User: How can a small protein grip a site that combines an exposed strand edge, nonpolar helix surface and scattered charges? The target is a phosphoribosyltransferase from Actinomycetota, and the design is a 63-residue minibinder.

Target: MTIFADRKDAGRRLGALTSDALDAVDADHVHDSVVLLGLPRGGVVVAAAAAQVLRRTRDVTVDVVLVRKVGVPAQPELAMGAIGEGGVRVVNDDVMSMCGIATATFDEVARAEQRELERRAEAYRSGHPMTVLDGRLVVVVDDGIATGATARAALGVVRALRPAVLMMAAPVAASGTVRSLASLADVMVIDDERGDHDLSAVGAAYRRFDQTTDAEVISLLRAEH

Starting binder: MRRRLLYVKGKRVALTEYDPYHAIQIFRESDGDTRLLTLRYPADIDPEELRLAFLAVLKEVAA

Here is the predicted structure of the unmutated complex.
């Protein structure tokens, strides 16, 4: 099993594999540029490092993807939808129906999550607009995928913004979670797929896995603007 | 053992590195674990040659 030195090391390795995936799926460079969307906080560090590798052959934009899960009130860990920037709402009709959730209840929970989403967006962007995703080749990046709840929300939100190609990439992921996410993306790229028992926490794949700070994310985003 | 994985065009392509050999495997997504192809390479293969073999398989699957 691979132990990454840190998120920058993981991002460089993921960038190399993602470059190979892009050469396979977009060989003619039909898309003018590639957008890497880091899931905060650690995914932004991985995305920035991967971008350095990808920029050898492609124009790359790095941005953050901000999502909030909309949880069932009685079971908040069970998502009945997700929200993202740009007014995006994703509704899981199966969960709504199974749990007997009225639209008005969804709207209440979503409004509360919208306020938190807007606060985070202002903190990270300082007025800089979100990258336009419509018609673009978009790669959602995280530092690892154990349960996949945040990745699922992000893929749903980004899909609603109508990218031409939606990819999901992570240095390390649990096998069962990858299978459950596969239908939500056009391409998935995993540098180290592990059995579910071999990845109890993303940090187990890293020698150094210190909490990425908001200041670090803001600094990386400013360097990309 | 290290297993790199791509899902593309309804298929799962895995590159598994372990002793005594490396394998590139293609699985059909609709069947989950149905293996369509296994290519084996010596463990001492030049890493660049292995990467190019993996890329060639990815290009065939994506085509």
């Amino acid at each position: 099993m691979t132990i990454f030195a840190d998120r920058k090391d993981a991002g460089r390795r993921l960038g190399a594999l993602t470059s190979d995936a892009l050469d396979a799926v977009d060989a003619d460079h039909v898309h003018d540029s590639v957008v890497l969307l880091g899931l905060p906080r650690g995914g932004v560090v991985v995305a920035a490092a991967a971008a350095q590798v990808l920029r050898r052959t492609r124009d790359v934009t790095v941005d953050v993807v901000l999502v909030r899960k909309v949880g069932v009130p009685a079971q908040p860990e069970l998502a009945m939808g997700a929200i993202g920037e740009g007014g995006v709402r994703v509704v899981n009709d199966d969960v709504m129906s199974m749990c007997g959730i009225a639209t008005a209840t969804f709207d209440e929970v979503a409004r509360a999550e919208q306020r938190e989403l807007e606060r985070r967006a202002e903190a990270y962007r300082s007025g800089h607009p979100m990258t336009v995703l419509d018609g673009r080749l978009v790669v959602v990046v995280d530092d690892g995928i154990a349960t996949g709840a945040t990745a699922r929300a992000a893929l749903g939100v980004v899909r609603a913004l109508r990218p031409a190609v939606l990819m999901m990439a992570a240095p390390v992921a649990a096998s069962g979670t990858v299978r459950s996410l596969a239908s939500l993306a056009d391409v998935m790229v995993i540098d180290d797929e592990r059995g579910d028992h071999d990845l109890s926490a993303v940090g187990a794949a890293y020698r150094r896995f210190d909490q990425t700070t908001d200041a670090e994310v803001i600094s990386l985003l400013r360097a990309e603007h | 053992m290290r297993r790199r994985l791509l899902y593309v065009k309804g298929k799962r392509v895995a590159l598994t590195e372990y002793d005594p050999y490396h394998a590139i495997q293609i699985f059909r997504e609709s069947d989950g674990d149905t293996r369509l192809l296994t290519l084996r390479y010596p463990a001492d293969i030049d890493p660049e040659e292995l990467r190019l073999a993996f890329l060639a398989v990815l290009k065939e699957v994506a085509a």

Expert: It has to satisfy backbone hydrogen bonds and cover nonpolar surface without stranding charged groups. Here the binder's first strand pairs with target Met188, Ile190 and Glu193, while its helix lies against target Leu17, Asp20 and Ala24. Every structure and binding verdict here is computed rather than measured.

User: What comes of changing binder Glu29 to Tyr and Phe54 to Lys?

Expert: The calculation strongly disfavors this step. In the starting design, Phe54 rests on target Leu17, and Glu29 grazes target Ala182 and Ser183. A charge beside leucine may be costly, but the variant has no reliable pose to inspect.

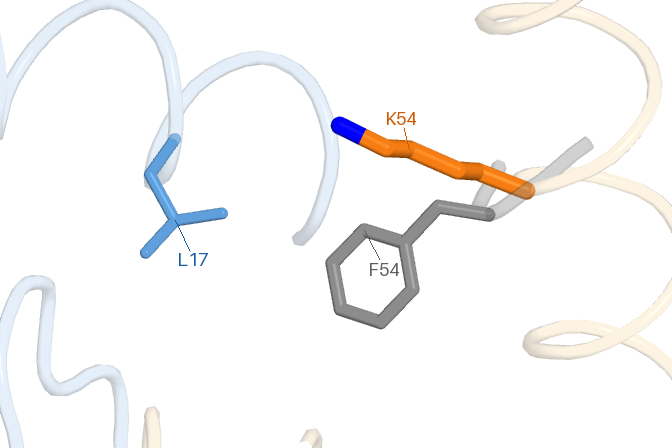
Binder Phe54 to Lys, laid onto the earlier pose near target Leu17, with the old side chain gray, the new one orange and the target's residues blue. The close-ups each come from a single predicted structure, whose polar contacts are dashed; some don't hold up in repeat predictions, and the text doesn't count them.

User: What about Arg4 to Val with Lys59 to Asn?

Expert: A weaker binder is expected, so the start remains the running best. Strand residue Arg4 lies against target Leu17 and Asp191, and helix residue Lys59 against target Ala24. Shorter replacements might not reach, though the variant's placement is uncertain.

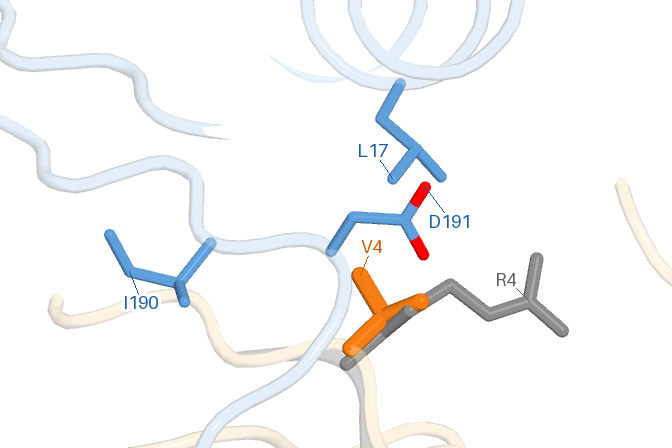
Binder Arg4 to Val, near target Leu17, Ile190 and Asp191.

User: And Arg3 to Thr with Leu5 to Ser?

Expert: This pair is strongly favored by the calculation and becomes the running best. Both strand positions keep their backbone hydrogen bonds. Arg3's salt bridge to target Glu193 goes, but binder Ser5 and Tyr7 now hydrogen-bond to that glutamate, and Tyr7 also packs against it. Small, polar serine may make room for this arrangement, although neither substitution is tested alone.

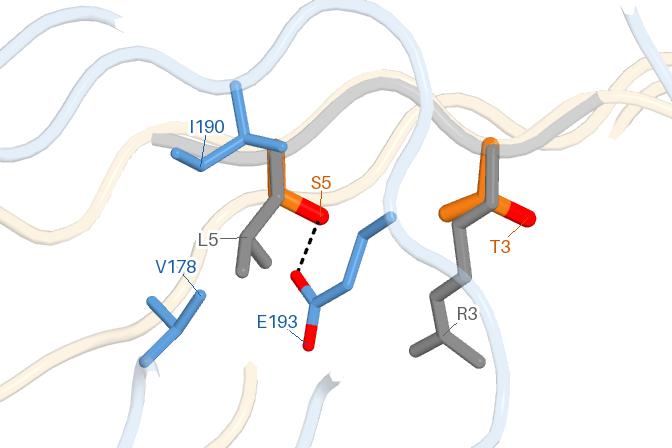
Binder Leu5 to Ser and Arg3 to Thr, with target Val178, Ile190 and Glu193.

User: How do Met1 to Leu and Lys59 to Phe fare?

Expert: They are expected to give a much weaker binder. The binder's first residue loses a faint contact with target Met1, while Phe59 keeps target Ala24 and adds Asp23. These contacts don't explain so large a drop.

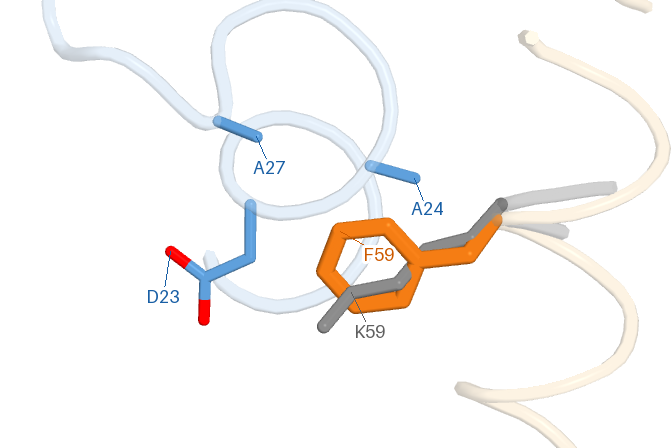
Binder Lys59 to Phe, beside target Asp23, Ala24 and Ala27.

User: Suppose we change Ser5 to Lys and Lys59 to Ile?

Expert: That is heavily disfavored by the calculation, and no dependable pose emerges. Lysine might seem suited to target Glu193, but its length could disrupt the hydrogen bonds from binder Ser5 and Tyr7. The change beside target Ala24 may also contribute.

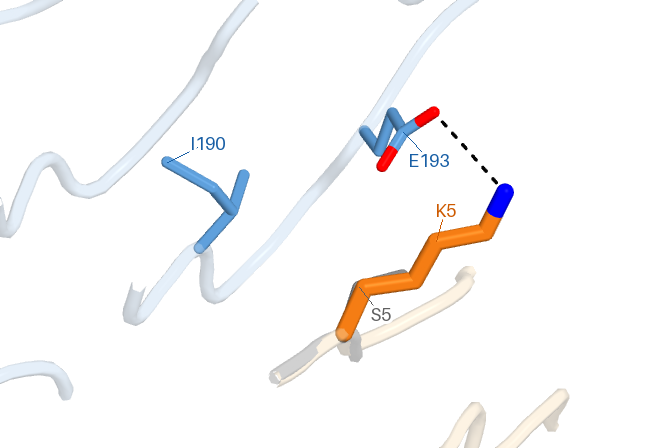
Binder Ser5 to Lys, near target Ile190 and Glu193.

User: What happens with Glu29 to Val and Gly32 to Pro?

Expert: A stronger binder is expected, and both substitutions carry forward. Neither loop position had a steady target contact. Now Pro32 leans on target Arg179 and Val29 brushes target Arg179 and Ala182, although binder Asp33 loses its salt bridge to that arginine. New packing, perhaps with a stiffer loop, seems to outweigh the loss.

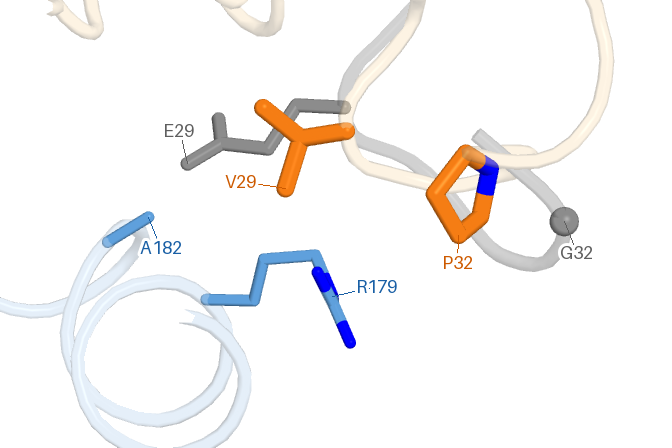
Binder Glu29 to Val and Gly32 to Pro, with target Arg179 and Ala182.

User: And Arg12 to Gln with Phe54 to Tyr?

Expert: Predicted binding is about the same, so neither is kept. On the second strand, Gln12 trades a salt bridge with target Glu193 for a hydrogen bond, and binder Ser5 loses its packing there. Either ring at position 54 only skims target Leu17.

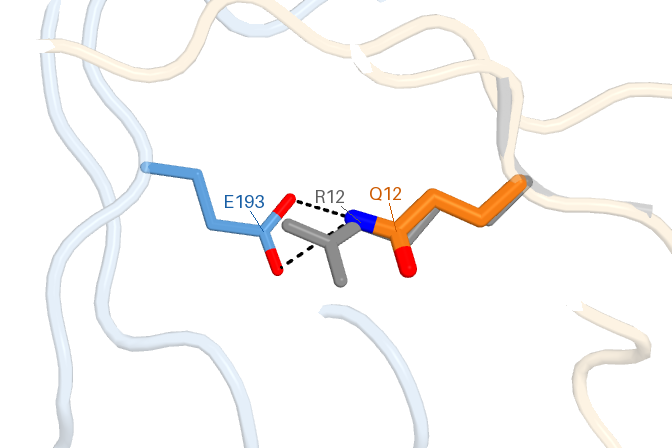
Binder Arg12 to Gln, beside target Glu193.

User: What of Arg2 to Asp and Tyr7 to Met?

Expert: The calculation disfavors them sharply. Arg2 forms a salt bridge with target Asp191, which aspartate would probably repel. Tyr7 packs against target Val178, Met188 and Glu193, and methionine lacks its ring and hydroxyl. Without a trustworthy new pose, either explanation is tentative.

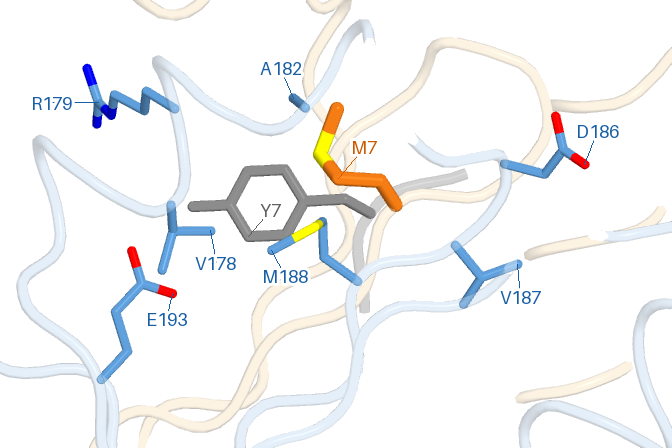
Binder Tyr7 to Met, among target residues including Val178, Met188 and Glu193.

User: How about Leu55 to Val with Lys59 to Arg?

Expert: The calculation is essentially indifferent, and the running best stands. Val55 meets target Asp20 as leucine does. Arg59 stays against target Ala24 and adds a hydrogen bond to the backbone of target Asp23, with no evident net benefit.

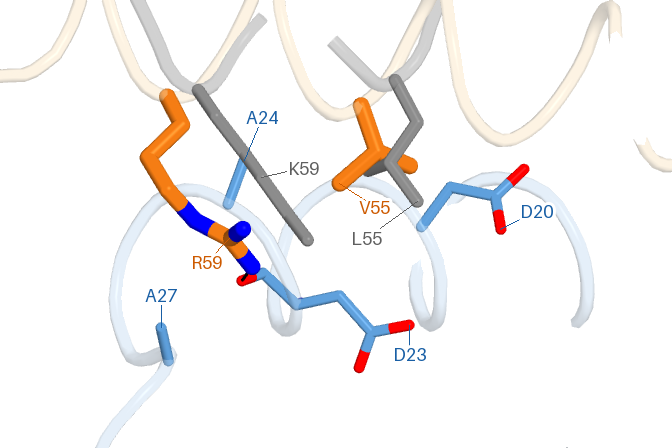
Binder Leu55 to Val and Lys59 to Arg, with target Asp20, Asp23 and Ala24.

User: And Tyr7 to Ala with Lys59 to Ala?

Expert: This variant is expected to bind far more weakly. Ala7 keeps the backbone hydrogen bond to target Met188 but loses all of tyrosine's packing and its hydrogen bond to target Glu193. Ala59 hardly reaches target Ala24. Binder Val29 settles onto target Ala182, apparently without making up for the missing side chains.

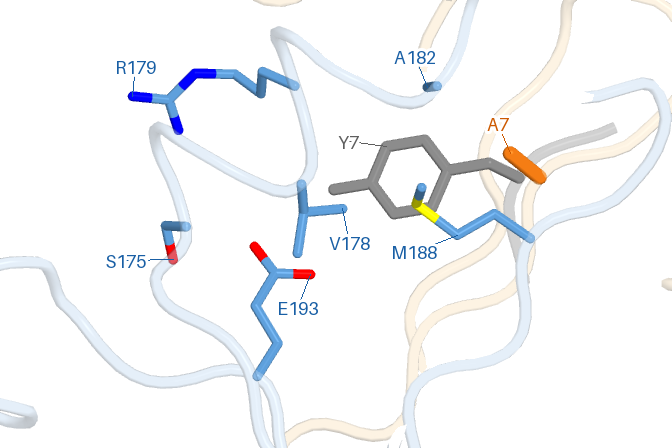
Binder Tyr7 to Ala, near target Val178, Ala182, Met188 and Glu193.

User: What do Pro20 to Asp and Leu58 to Phe do?

Expert: The step is favored by the calculation and gives a new running best. On the binder's helix, Leu58 only grazes target Ala24, whereas Phe58 covers target Ala21, Ala24 and Val25. Binder Val29 gains packing with target Ala182, while binder Ala62 loses target Val25. The larger ring plausibly fills this nonpolar patch better. Loop position 20 has no steady target contact either way, but an indirect effect remains possible.

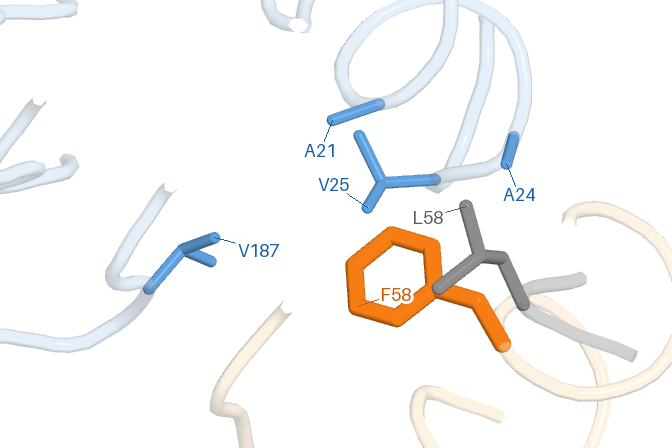
Binder Leu58 to Phe, with target Ala21, Ala24, Val25 and Val187.

User: What about Ser5 to Tyr and Lys59 to Val?

Expert: Much weaker binding is expected. Tyr5 keeps the backbone bond to target Ile190 and still touches target Glu193, but serine's hydrogen bond to that glutamate disappears, as does binder Thr3's backbone bond. Val59 still meets target Ala24. Bulk at position 5 may loosen the strand pairing.

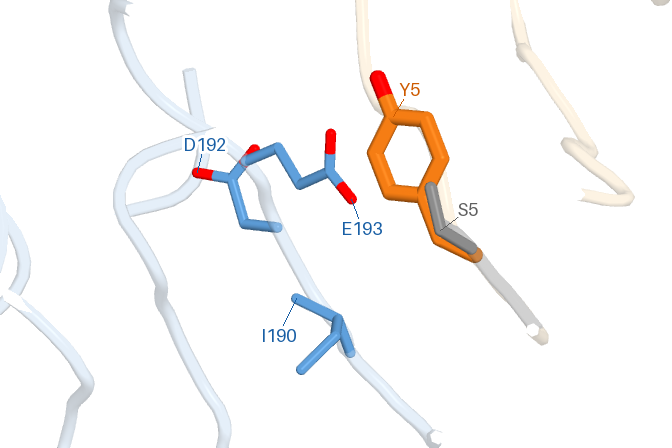
Binder Ser5 to Tyr, near target Ile190, Asp192 and Glu193.

User: And Pro32 to Trp with Leu55 to Thr?

Expert: The calculation disfavors the pair. Trp32 loses proline's contact with target Arg179, and binder Val29 slips off target Ala182. Thr55 merely brushes target Asp20 and Ala24, where leucine packs against the aspartate. Either loss could matter.

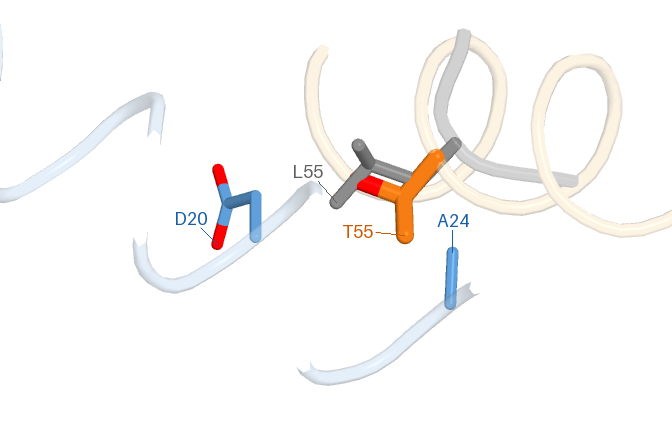
Binder Leu55 to Thr, beside target Asp20 and Ala24.

User: How do Val8 to Thr and Arg12 to Gln compare?

Expert: They come out roughly level in the prediction and are not adopted. Thr8 turns faint contacts with target Asp186 and Val187 into a hydrogen bond to the aspartate's backbone. Gln12 again replaces the salt bridge to target Glu193 with a hydrogen bond.

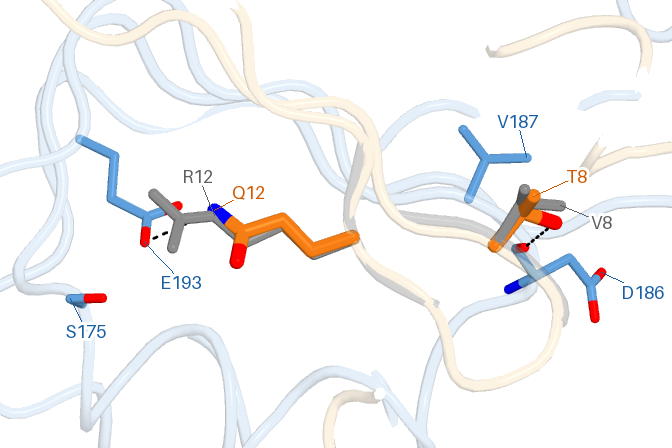
Binder Val8 to Thr and Arg12 to Gln, with target Asp186, Val187 and Glu193.

User: What follows from Arg4 to Lys and Tyr7 to Thr?

Expert: This design is expected to be a weaker binder. Lys4 retains target Asp191 but loses Leu17. Thr7 holds target Met188 but gives up Val178, Ala182 and Glu193. Binder Val8 gains packing with target Val187, and binder Arg12 replaces Ser5 in packing against target Glu193. The smaller side chains probably leave too much surface uncovered.

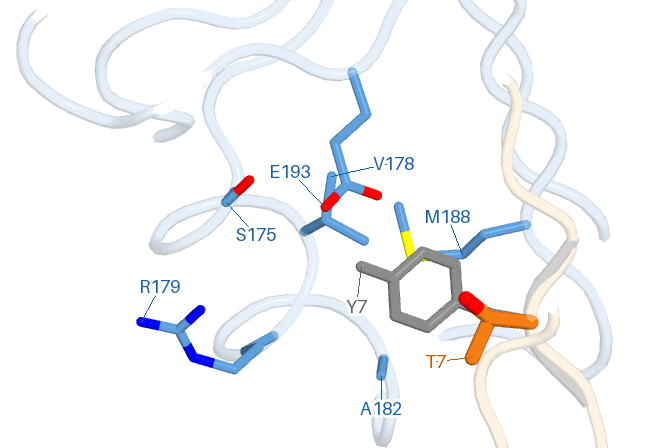
Binder Tyr7 to Thr, near target Val178, Ala182, Met188 and Glu193.

User: And Phe58 to Tyr with Lys59 to Trp?

Expert: That combination is disfavored by the calculation. Tyr58 still covers target Ala21 and Ala24 and hydrogen-bonds to the former's backbone, but loses target Val25. Trp59 stays on target Ala24. The hydroxyl may shift the ring unhelpfully, or losing lysine's charge near an acidic helix may hurt.

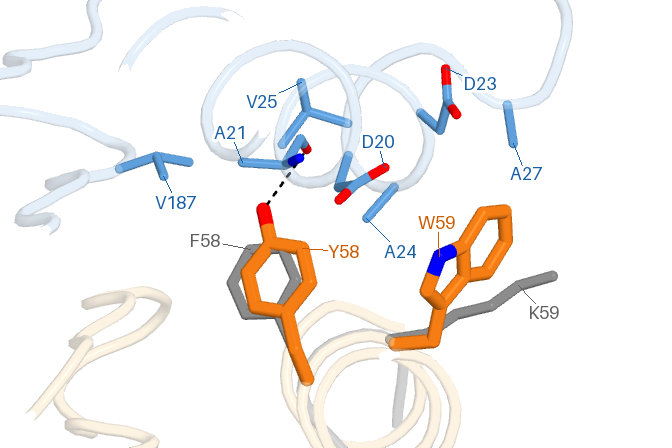
Binder Phe58 to Tyr and Lys59 to Trp, with target Ala21, Asp23, Ala24 and Val25.

User: What about Glu17 to Thr and Ala43 to Pro?

Expert: Expected binding hardly changes, so the running best stays. Neither position, one on the second strand and one in a loop, steadily contacts the target before or after. Binder Arg2 gains a hydrogen bond to target Thr2, to little apparent effect.

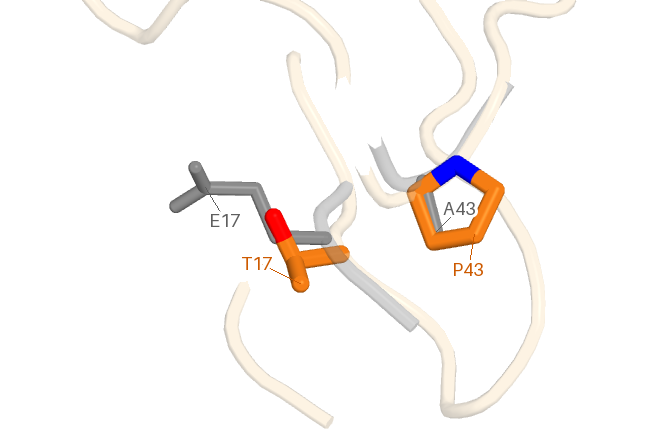
Binder Glu17 to Thr and Ala43 to Pro, with no target residue close enough to draw.

User: Which design ranks highest overall?

Expert: The one carrying Arg3 to Thr, Leu5 to Ser, Pro20 to Asp, Glu29 to Val, Gly32 to Pro and Leu58 to Phe. It is expected to be a far stronger binder than the start, and its interface is confidently predicted.

Its sequence: MRTRSLYVKGKRVALTEYDDYHAIQIFRVSDPDTRLLTLRYPADIDPEELRLAFLAVFKEVAA

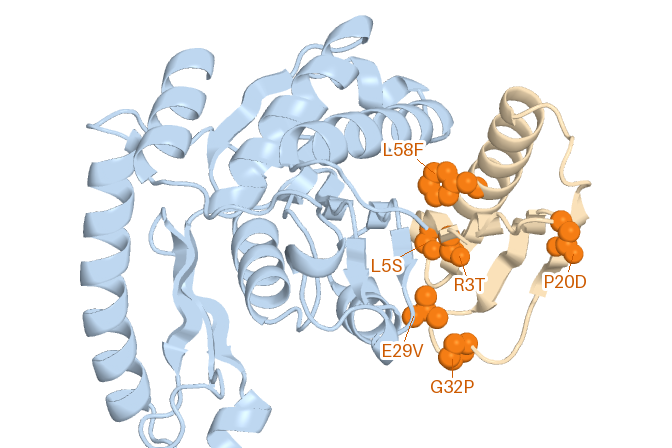
The whole final complex, with the target pale blue, the binder pale orange and side chains that differ from the start as orange spheres.

User: So what does this target want from a binder?

Expert: The predictions favor a strand paired with target Met188, Ile190 and Glu193, bearing a small hydrogen-bonding residue at position 5 and tyrosine at 7. The best design also keeps Arg2 and Arg4 against target Asp191, and Leu6 on target Leu17, Ala21 and Val189.

In the binder's loop, they favor compact, nonpolar Val29 and Pro32 against target Arg179 and Ala182. On its helix, they favor Phe58 over target Ala21, Ala24 and Val25, with Arg51 and leucine or valine at 55 meeting target Asp20. Binder position 12 accepts arginine or glutamine.

They argue against bulk at binder position 5, smaller residues at 4 or 7, an acid at 2, lysine at 54 and uncharged residues at 59. Because the substitutions all come in pairs, each single-position preference remains an inference.